Q: What is the target, and where does the binder sit?

A: It is a tail assembly chaperone E/41/14-like protein from Microbacteriaceae, possibly just one domain. The binder, a nanobody, sits across helices and neighbouring loops. All structures and outcomes here are computed predictions, plausible but not confirmed by measurement.

Q: Here is the target: MATVDITPSPRRKPLKVNYGDEQFLLSTRVPLELINAQDSIPRPKVMAGSQKDAYQQQVGIAVIAAFVENVIPEDFRAVLDLNDVAQVFEAWSEASGWGKSPSSDRSGGATKLSSSSNYDEAD

And the starting nanobody, numbered sequentially along its chain: EVKLVESGGGLVQPGGSLRLSCAASGSTSSVQSEGWYRQTPGKQRDLVADIFSDGILNYGDSVKGRFTISRDNTKNTVYLQMNSLKPEDTAVYYCYGYYYTPKSYWGQGTQVTVSS

Predicted complex (target, then binder):
């Protein structure tokens, strides 16, 4: 029988959101559904002009939809106005570290960063 | 609200180099891409280079091989190293960020002039 011991990575604190006179708690764990949503939109051959604009808009829609479905609790979703989703996402992105790809100070370049290799280095 | 401040522009001779910096004063965690555009009088802003949140880089055709974009997350700063500068690179260079929600933020611009 093979055995492995794994020390869990540190977890970020949940985010408390005050919404009017209500309070909600969001997990700061980044769900795979956000990553998959971003990767589901194919990059155009020409990443400029209208093709770039359309690509980035589609990515934004997919990621925001996945955020609402997978991060916002049902009781919060029931009262959360669509006009307020962006502010919640921005706060959650900061608290979770989602979307950040830390680079080493020495890379200096256009290095594609693996999300797994860079997640906790910014602590 | 994010504020973007460019620096590093100036006058340089053809064949020279400059390094532009764009420091962000707010959170960039919800940024989908960030980078640089440039504009000459009477023309639209043209893409120079940007970095996407997944690390993929994108360059305009006229600067490929001469310009390099990079990011320092600890300083929340994006850099544009410009080598082998030509007179046609003369423009106002604008830093920008594009967010998932979807917003664009722009800096005030920094002048780059390439002439003998």
């Amino acid at each position: 029988m093979a055995t492995v011991d794994i020390t869990p990575s540190p977890r970020r604190k949940p985010l408390k959101v005050n919404y009017g006179d209500e309070q909600f708690l969001l997990s700061t764990r980044v769900p795979l559904e956000l990553i998959n949503a971003q990767d589901s939109i194919p990059r155009p051959k020409v990443m400029a002009g209208s093709q770039k604009d359309a690509y980035q808009q589609q990515v934004g829609i997919a990621v925001i939809a996945a955020f609402v479905e997978n991060v916002i609790p049902e009781d919060f979703r029931a009262v959360l106005d669509l006009n307020d989703v962006a502010q919640v996402f921005e706060a959650w992105s900061e608290a979770s570290g989602w979307g950040k790809s830390p680079s080493s100070d020495r890379s200096g370049g256009a290095t594609k960063l693996s999300s797994s290799s860079n997640y906790d280095e910014a602590d | 609200e994010v504020k973007l401040v460019e620096s590093g522009g100036g006058l340089v001779q053809p064949g020279g180099s400059l390094r532009l910096s764009c420091a962000a004063s707010g959170s960039t965690s919800s940024v989908q891409s960030e980078g640089w555009y440039r504009q000459t009088p009477g023309k639209q802003r043209d893409l120079v280079a940007d970095i996407f949140s997944d690390g993929i880089l994108n360059y305009g055709d006229s600067v490929k091989g001469r310009f390099t974009i990079s990011r320092d997350n600890t300083k929340n700063t994006v850099y544009l190293q410009m080598n082998s500068l030509k007179p046609e690179d003369t423009a106002v260079y604008y830093c920008y960020g594009y967010y998932y929600t979807p917003k664009s933020y722009w800096g005030q611009g920094t002048q780059v002039t390439v002439s003998s």

With this as the incumbent, the best design so far, what do the binder replacements S30K and L57W do?

A: S30 in CDR1 rests against target F89 and E90; L57 in CDR2 grazes target A110 and T111. Predicted affinity is far lower. The mutant has no reliable pose, so its contacts cannot tell us which replacement is responsible.

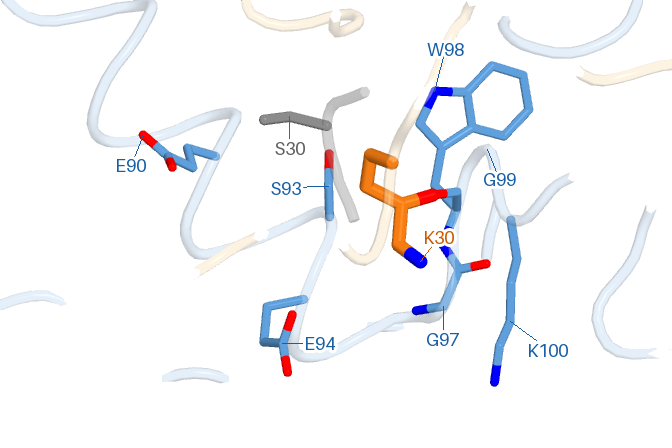
S30K near target E90, S93 and W98, with the old side chain gray, the new one orange and target residues blue. The close-ups each come from a single predicted structure, whose polar contacts are dashed; the text follows the consensus of the predictions, so the two can differ.

Q: What about F52L?

A: F52 in CDR2 lies against target M47, Y55 and Q56. This mutant comes out far behind in the prediction. Its placement is uncertain, but leucine may cover that surface less well than a flat ring.

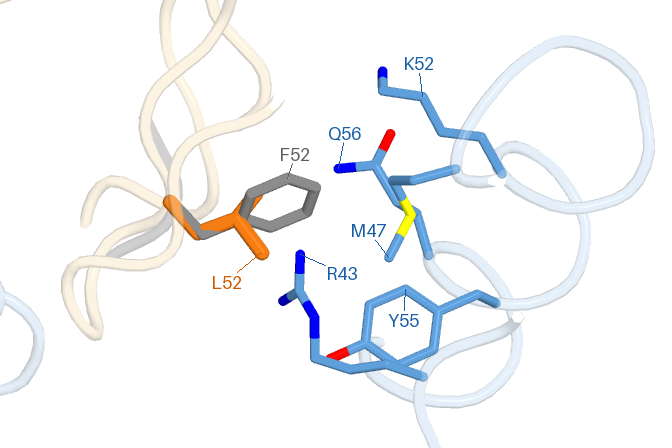
F52L beside target M47, Y55 and Q56.

Q: And S30N with Y100H?

A: S30 touches target F89 and E90. Binder Y100, in CDR3, hydrogen-bonds to target Q38 and nestles among V59, G60, V63, F89 and W98. The pair has much lower predicted affinity. No clear pose emerges; histidine may be too polar for that hydrophobic patch, though asparagine could also contribute.

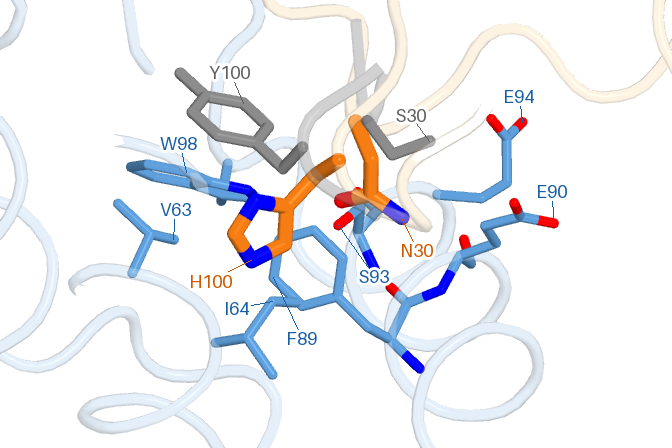
Y100H and S30N with target V63, F89, E90 and W98.

Q: What does S30K do alone?

A: It replaces the same serine beside target F89 and E90, and predicted affinity is far lower. There are no trustworthy contacts to read. Lysine may be too large here, despite the nearby negative charge.

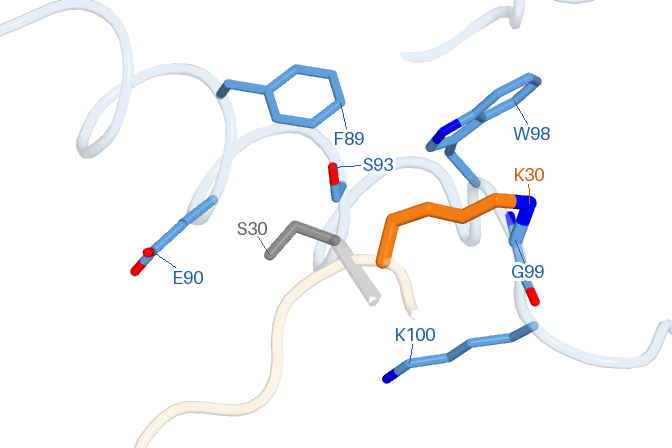
S30K near target F89, E90 and W98.

Q: How about S27L with D50P?

A: S27 in CDR1 hydrogen-bonds to target E94, and D50 in CDR2 forms a salt bridge with target K52. The prediction puts this mutant far behind, without a settled pose. Neither new side chain can make those bonds, and proline might also distort the backbone.

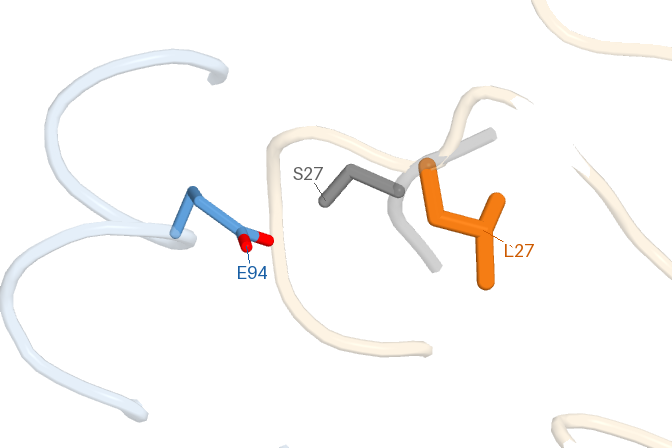
S27L beside target E94.

Q: What happens with S33D and I56L?

A: S33 in CDR1 hydrogen-bonds to target Q56, while I56 in CDR2 leans on target R43 and K112. Predicted affinity is much lower, and the binding geometry is unclear. Burying a charge beside Q56 could be costly, but leucine's different shape may matter too.

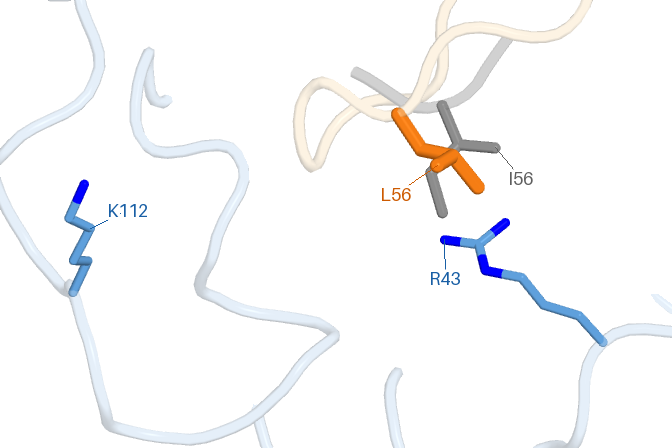
I56L with target R43 and K112.

Q: And Y100I?

A: The tyrosine bonds to target Q38 and fills the patch around V63, F89 and W98. Isoleucine comes out far behind in the prediction, with no dependable placement. Hydrophobicity alone seems insufficient without the ring's reach and its hydroxyl.

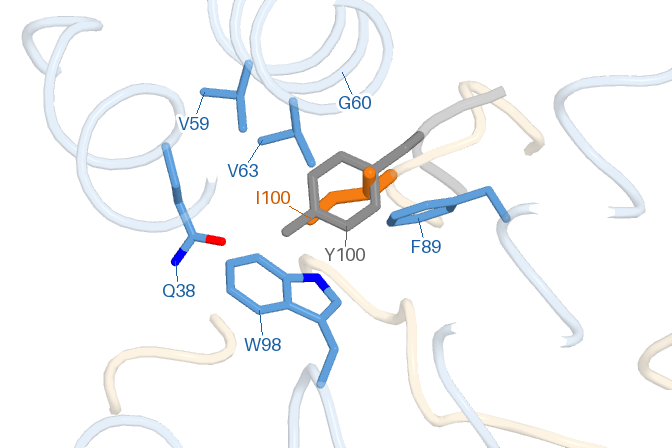
Y100I among target Q38, V63, F89 and W98.

Q: What does Y98D do?

A: Y98 in CDR3 lies against target Q56. With aspartate, predicted affinity is far lower. The pose is unresolved, but a short, charged group is probably a poor substitute for a broad ring.

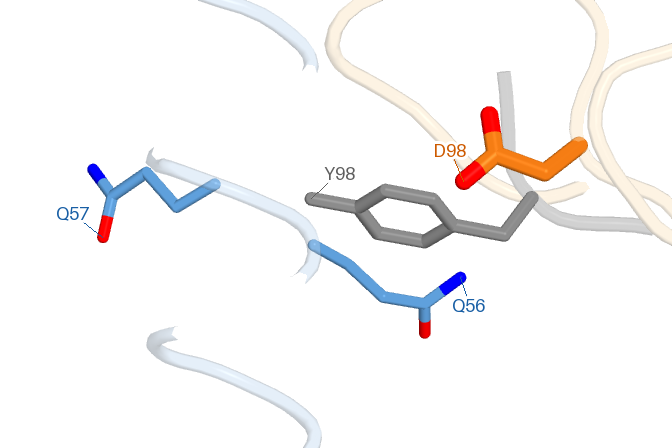
Y98D near target Q56 and Q57.

Q: How does F52K fare?

A: It replaces the ring that meets target M47, Y55 and Q56. The mutant falls far behind in the prediction and cannot be placed reliably. Lysine lacks a flat face and might be repelled by target R43 and K52.

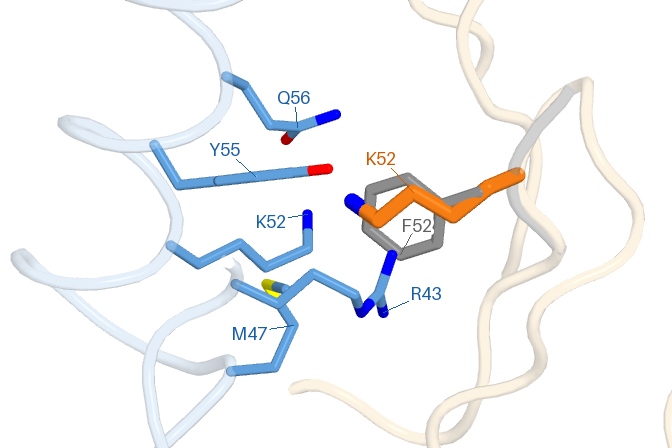
F52K with target R43, M47, K52 and Y55.

Q: What about I56V with T101N?

A: Binder I56 touches target R43 and K112, and T101 in CDR3 sits against target I64 and A86. Predicted affinity is far lower. Valine keeps only R43, while asparagine merely brushes A86. Binder D54 gains a salt bridge to target R43, but hydrogen bonds to target E94 and the M47 backbone disappear. Looser packing at both replaced positions may explain the drop.

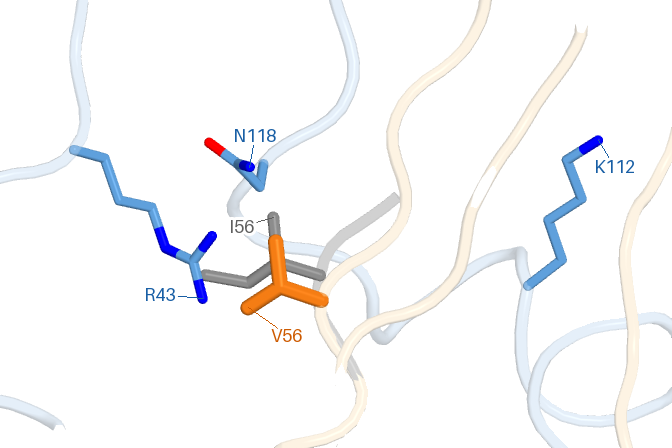
I56V near target R43 and K112.

Q: And F52W?

A: This enlarges the ring against target M47, Y55 and Q56. Predicted affinity is again far lower, with no convincing pose. Since leucine, lysine and tryptophan all lose, the spot appears to need phenylalanine's particular size and shape.

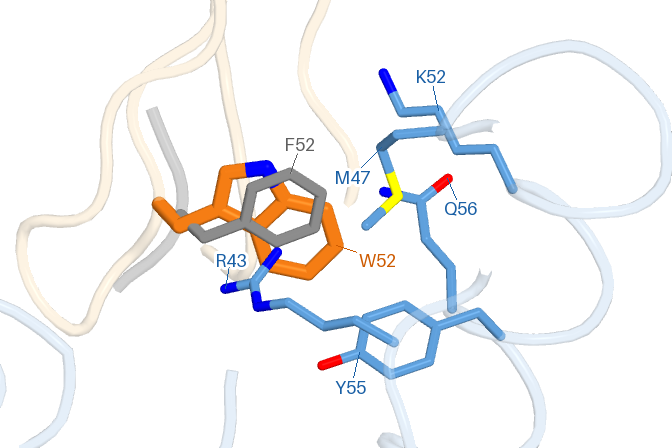
F52W beside target M47, Y55 and Q56.

Q: What do S33H and S53Y do together?

A: Binder S33 hydrogen-bonds to target Q56; S53 in CDR2 only skims target Q38, G99 and S101. The mutant comes out behind in the prediction. Histidine keeps the Q56 bond, and tyrosine bonds to target Y55 and the Q38 backbone. However, the pose shifts, and binder S27, S30 and F52 each lose a contact. The added bulk may disturb the surrounding fit.

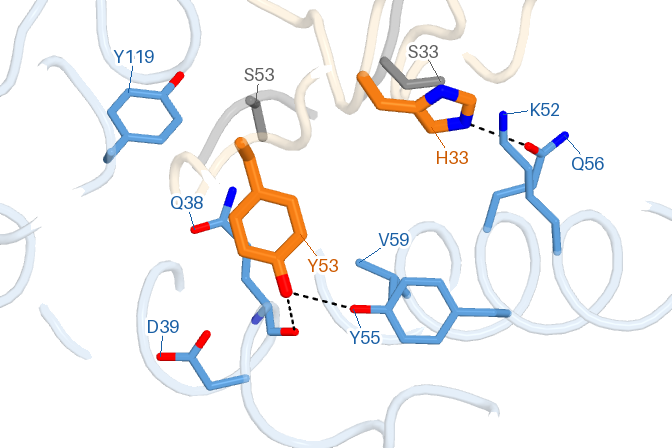
S53Y and S33H with target Q38, Y55 and Q56.

Q: How about S29F with E34I?

A: Both are in CDR1. S29 touches target S93 and hydrogen-bonds to E94, while binder E34 has no lasting target contact. Predicted affinity is higher, so this mutant becomes the incumbent. Phenylalanine only grazes target G99 and K100, and isoleucine makes no steady contact, although framework R71 gains hydrogen bonds to target S101 and S104. The new side chains' own contacts do not explain the gain, and neither can be credited alone.

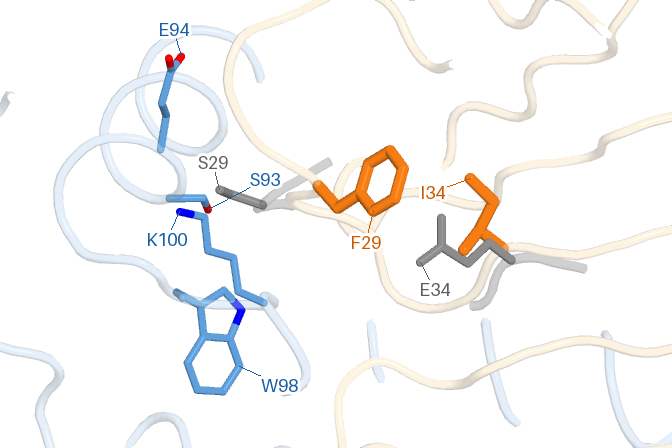
S29F and E34I with target S93, E94 and K100.

Q: On that incumbent, what does Y100F do?

A: Y100 still bonds to target Q38 and sits among V59, V63, F89 and W98. Predicted affinity is lower. Phenylalanine retains the hydrophobic contacts but loses Q38, and framework bonds to target S101 and S104 also go. Although binder S53 picks up a bond to Q38, the tyrosine hydroxyl appears to matter.

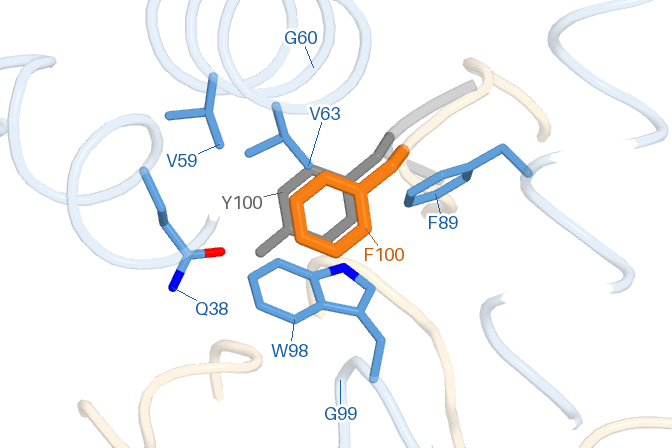
Y100F among target Q38, V59, V63, F89 and W98.

Q: And I56F with Y99K?

A: Binder I56 rests on target R43, and Y99 in CDR3 has no consistent partner. This mutant comes out ahead in the prediction, and both replacements are kept. Phenylalanine reaches target M47 as well as R43, while lysine forms a salt bridge with target E90. Broader packing, charge pairing or both could be responsible.

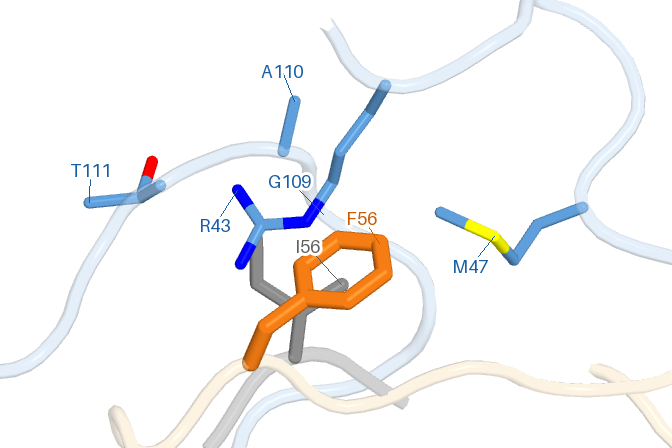
I56F beside target R43 and M47.

Q: What happens with T28S and S33G?

A: T28 in CDR1 lightly touches target E94, and binder S33 hydrogen-bonds to target Q56. Predicted affinity is lower than the incumbent's. The new serine bonds to E94, but glycine makes no steady contact. Binder Q32 also loses a bond to target Q56, and binder F52 loses its packing against target Y55 and Q56. The losses around Q56 probably outweigh the added bond.

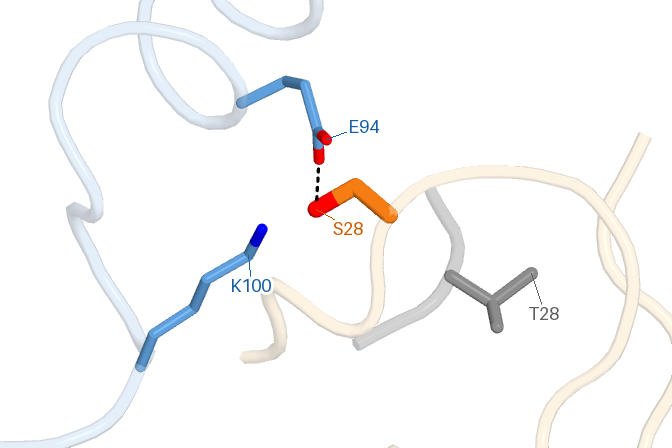
T28S near target E94 and K100.

Q: What about P102G?

A: P102 in CDR3 makes no sustained contact with the target. The mutant comes out ahead in the prediction and becomes the incumbent. Glycine has no steady contact either, but the pose shifts, settling binder F29 against target S93, E94 and G97. Meanwhile binder F52 leaves target M47, and binder T101 loses a hydrogen bond to target E90. The benefit seems indirect, perhaps from a more flexible loop.

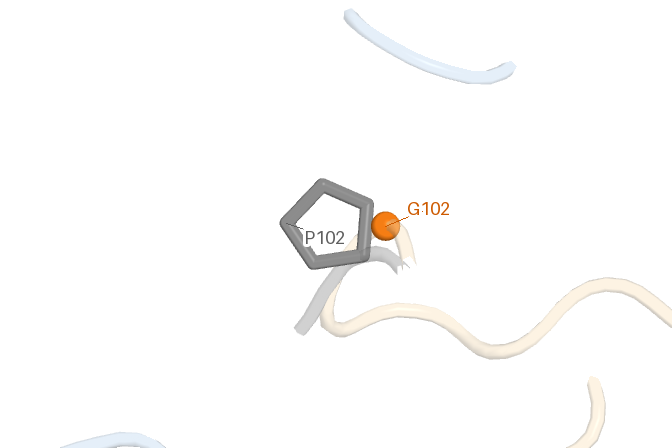
P102G, with no target residue close enough to be drawn.

Q: Which design is best overall?

A: The one carrying S29F, E34I, I56F, Y99K and P102G. Its predicted affinity is far higher than the starting nanobody's, and its interface is modelled with confidence. Its sequence is: EVKLVESGGGLVQPGGSLRLSCAASGSTFSVQSIGWYRQTPGKQRDLVADIFSDGFLNYGDSVKGRFTISRDNTKNTVYLQMNSLKPEDTAVYYCYGYKYTGKSYWGQGTQVTVSS

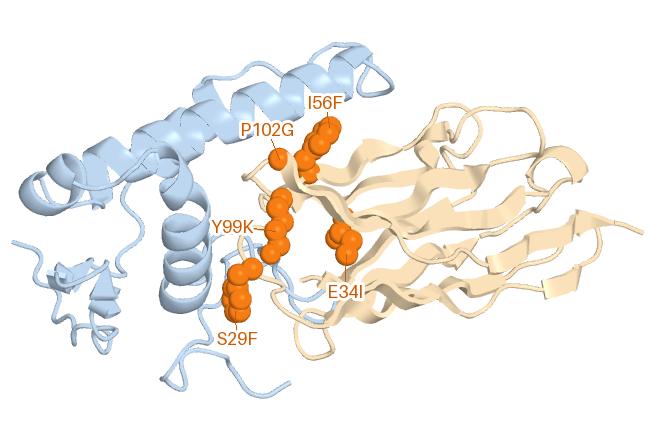
The final complex, with the target pale blue, the binder pale orange and side chains that differ from the start as orange spheres.

Q: What does this target want from a binder?

A: The predictions favor tyrosine at binder position 100, with its ring in the target's patch of V59, V63, F89 and W98 and its hydroxyl on Q38. They also favor surrounding target Q56 with the rings of binder F52 and Y98 and hydrogen bonds from binder Q32 and S33. Around that core, binder D50, D54 and K99 pair with the opposite charges of target K52, R43 and E90, respectively.

Serine is preferred at binder position 30, and glycine over proline at 102. Phenylalanines at 29 and 56 add packing, though like I34 and K99 they appear only in paired replacements. The predictions argue against lysine at 30, aspartate at 98, resizing or charging the side chain at 52, and giving up either the ring or the hydroxyl at 100.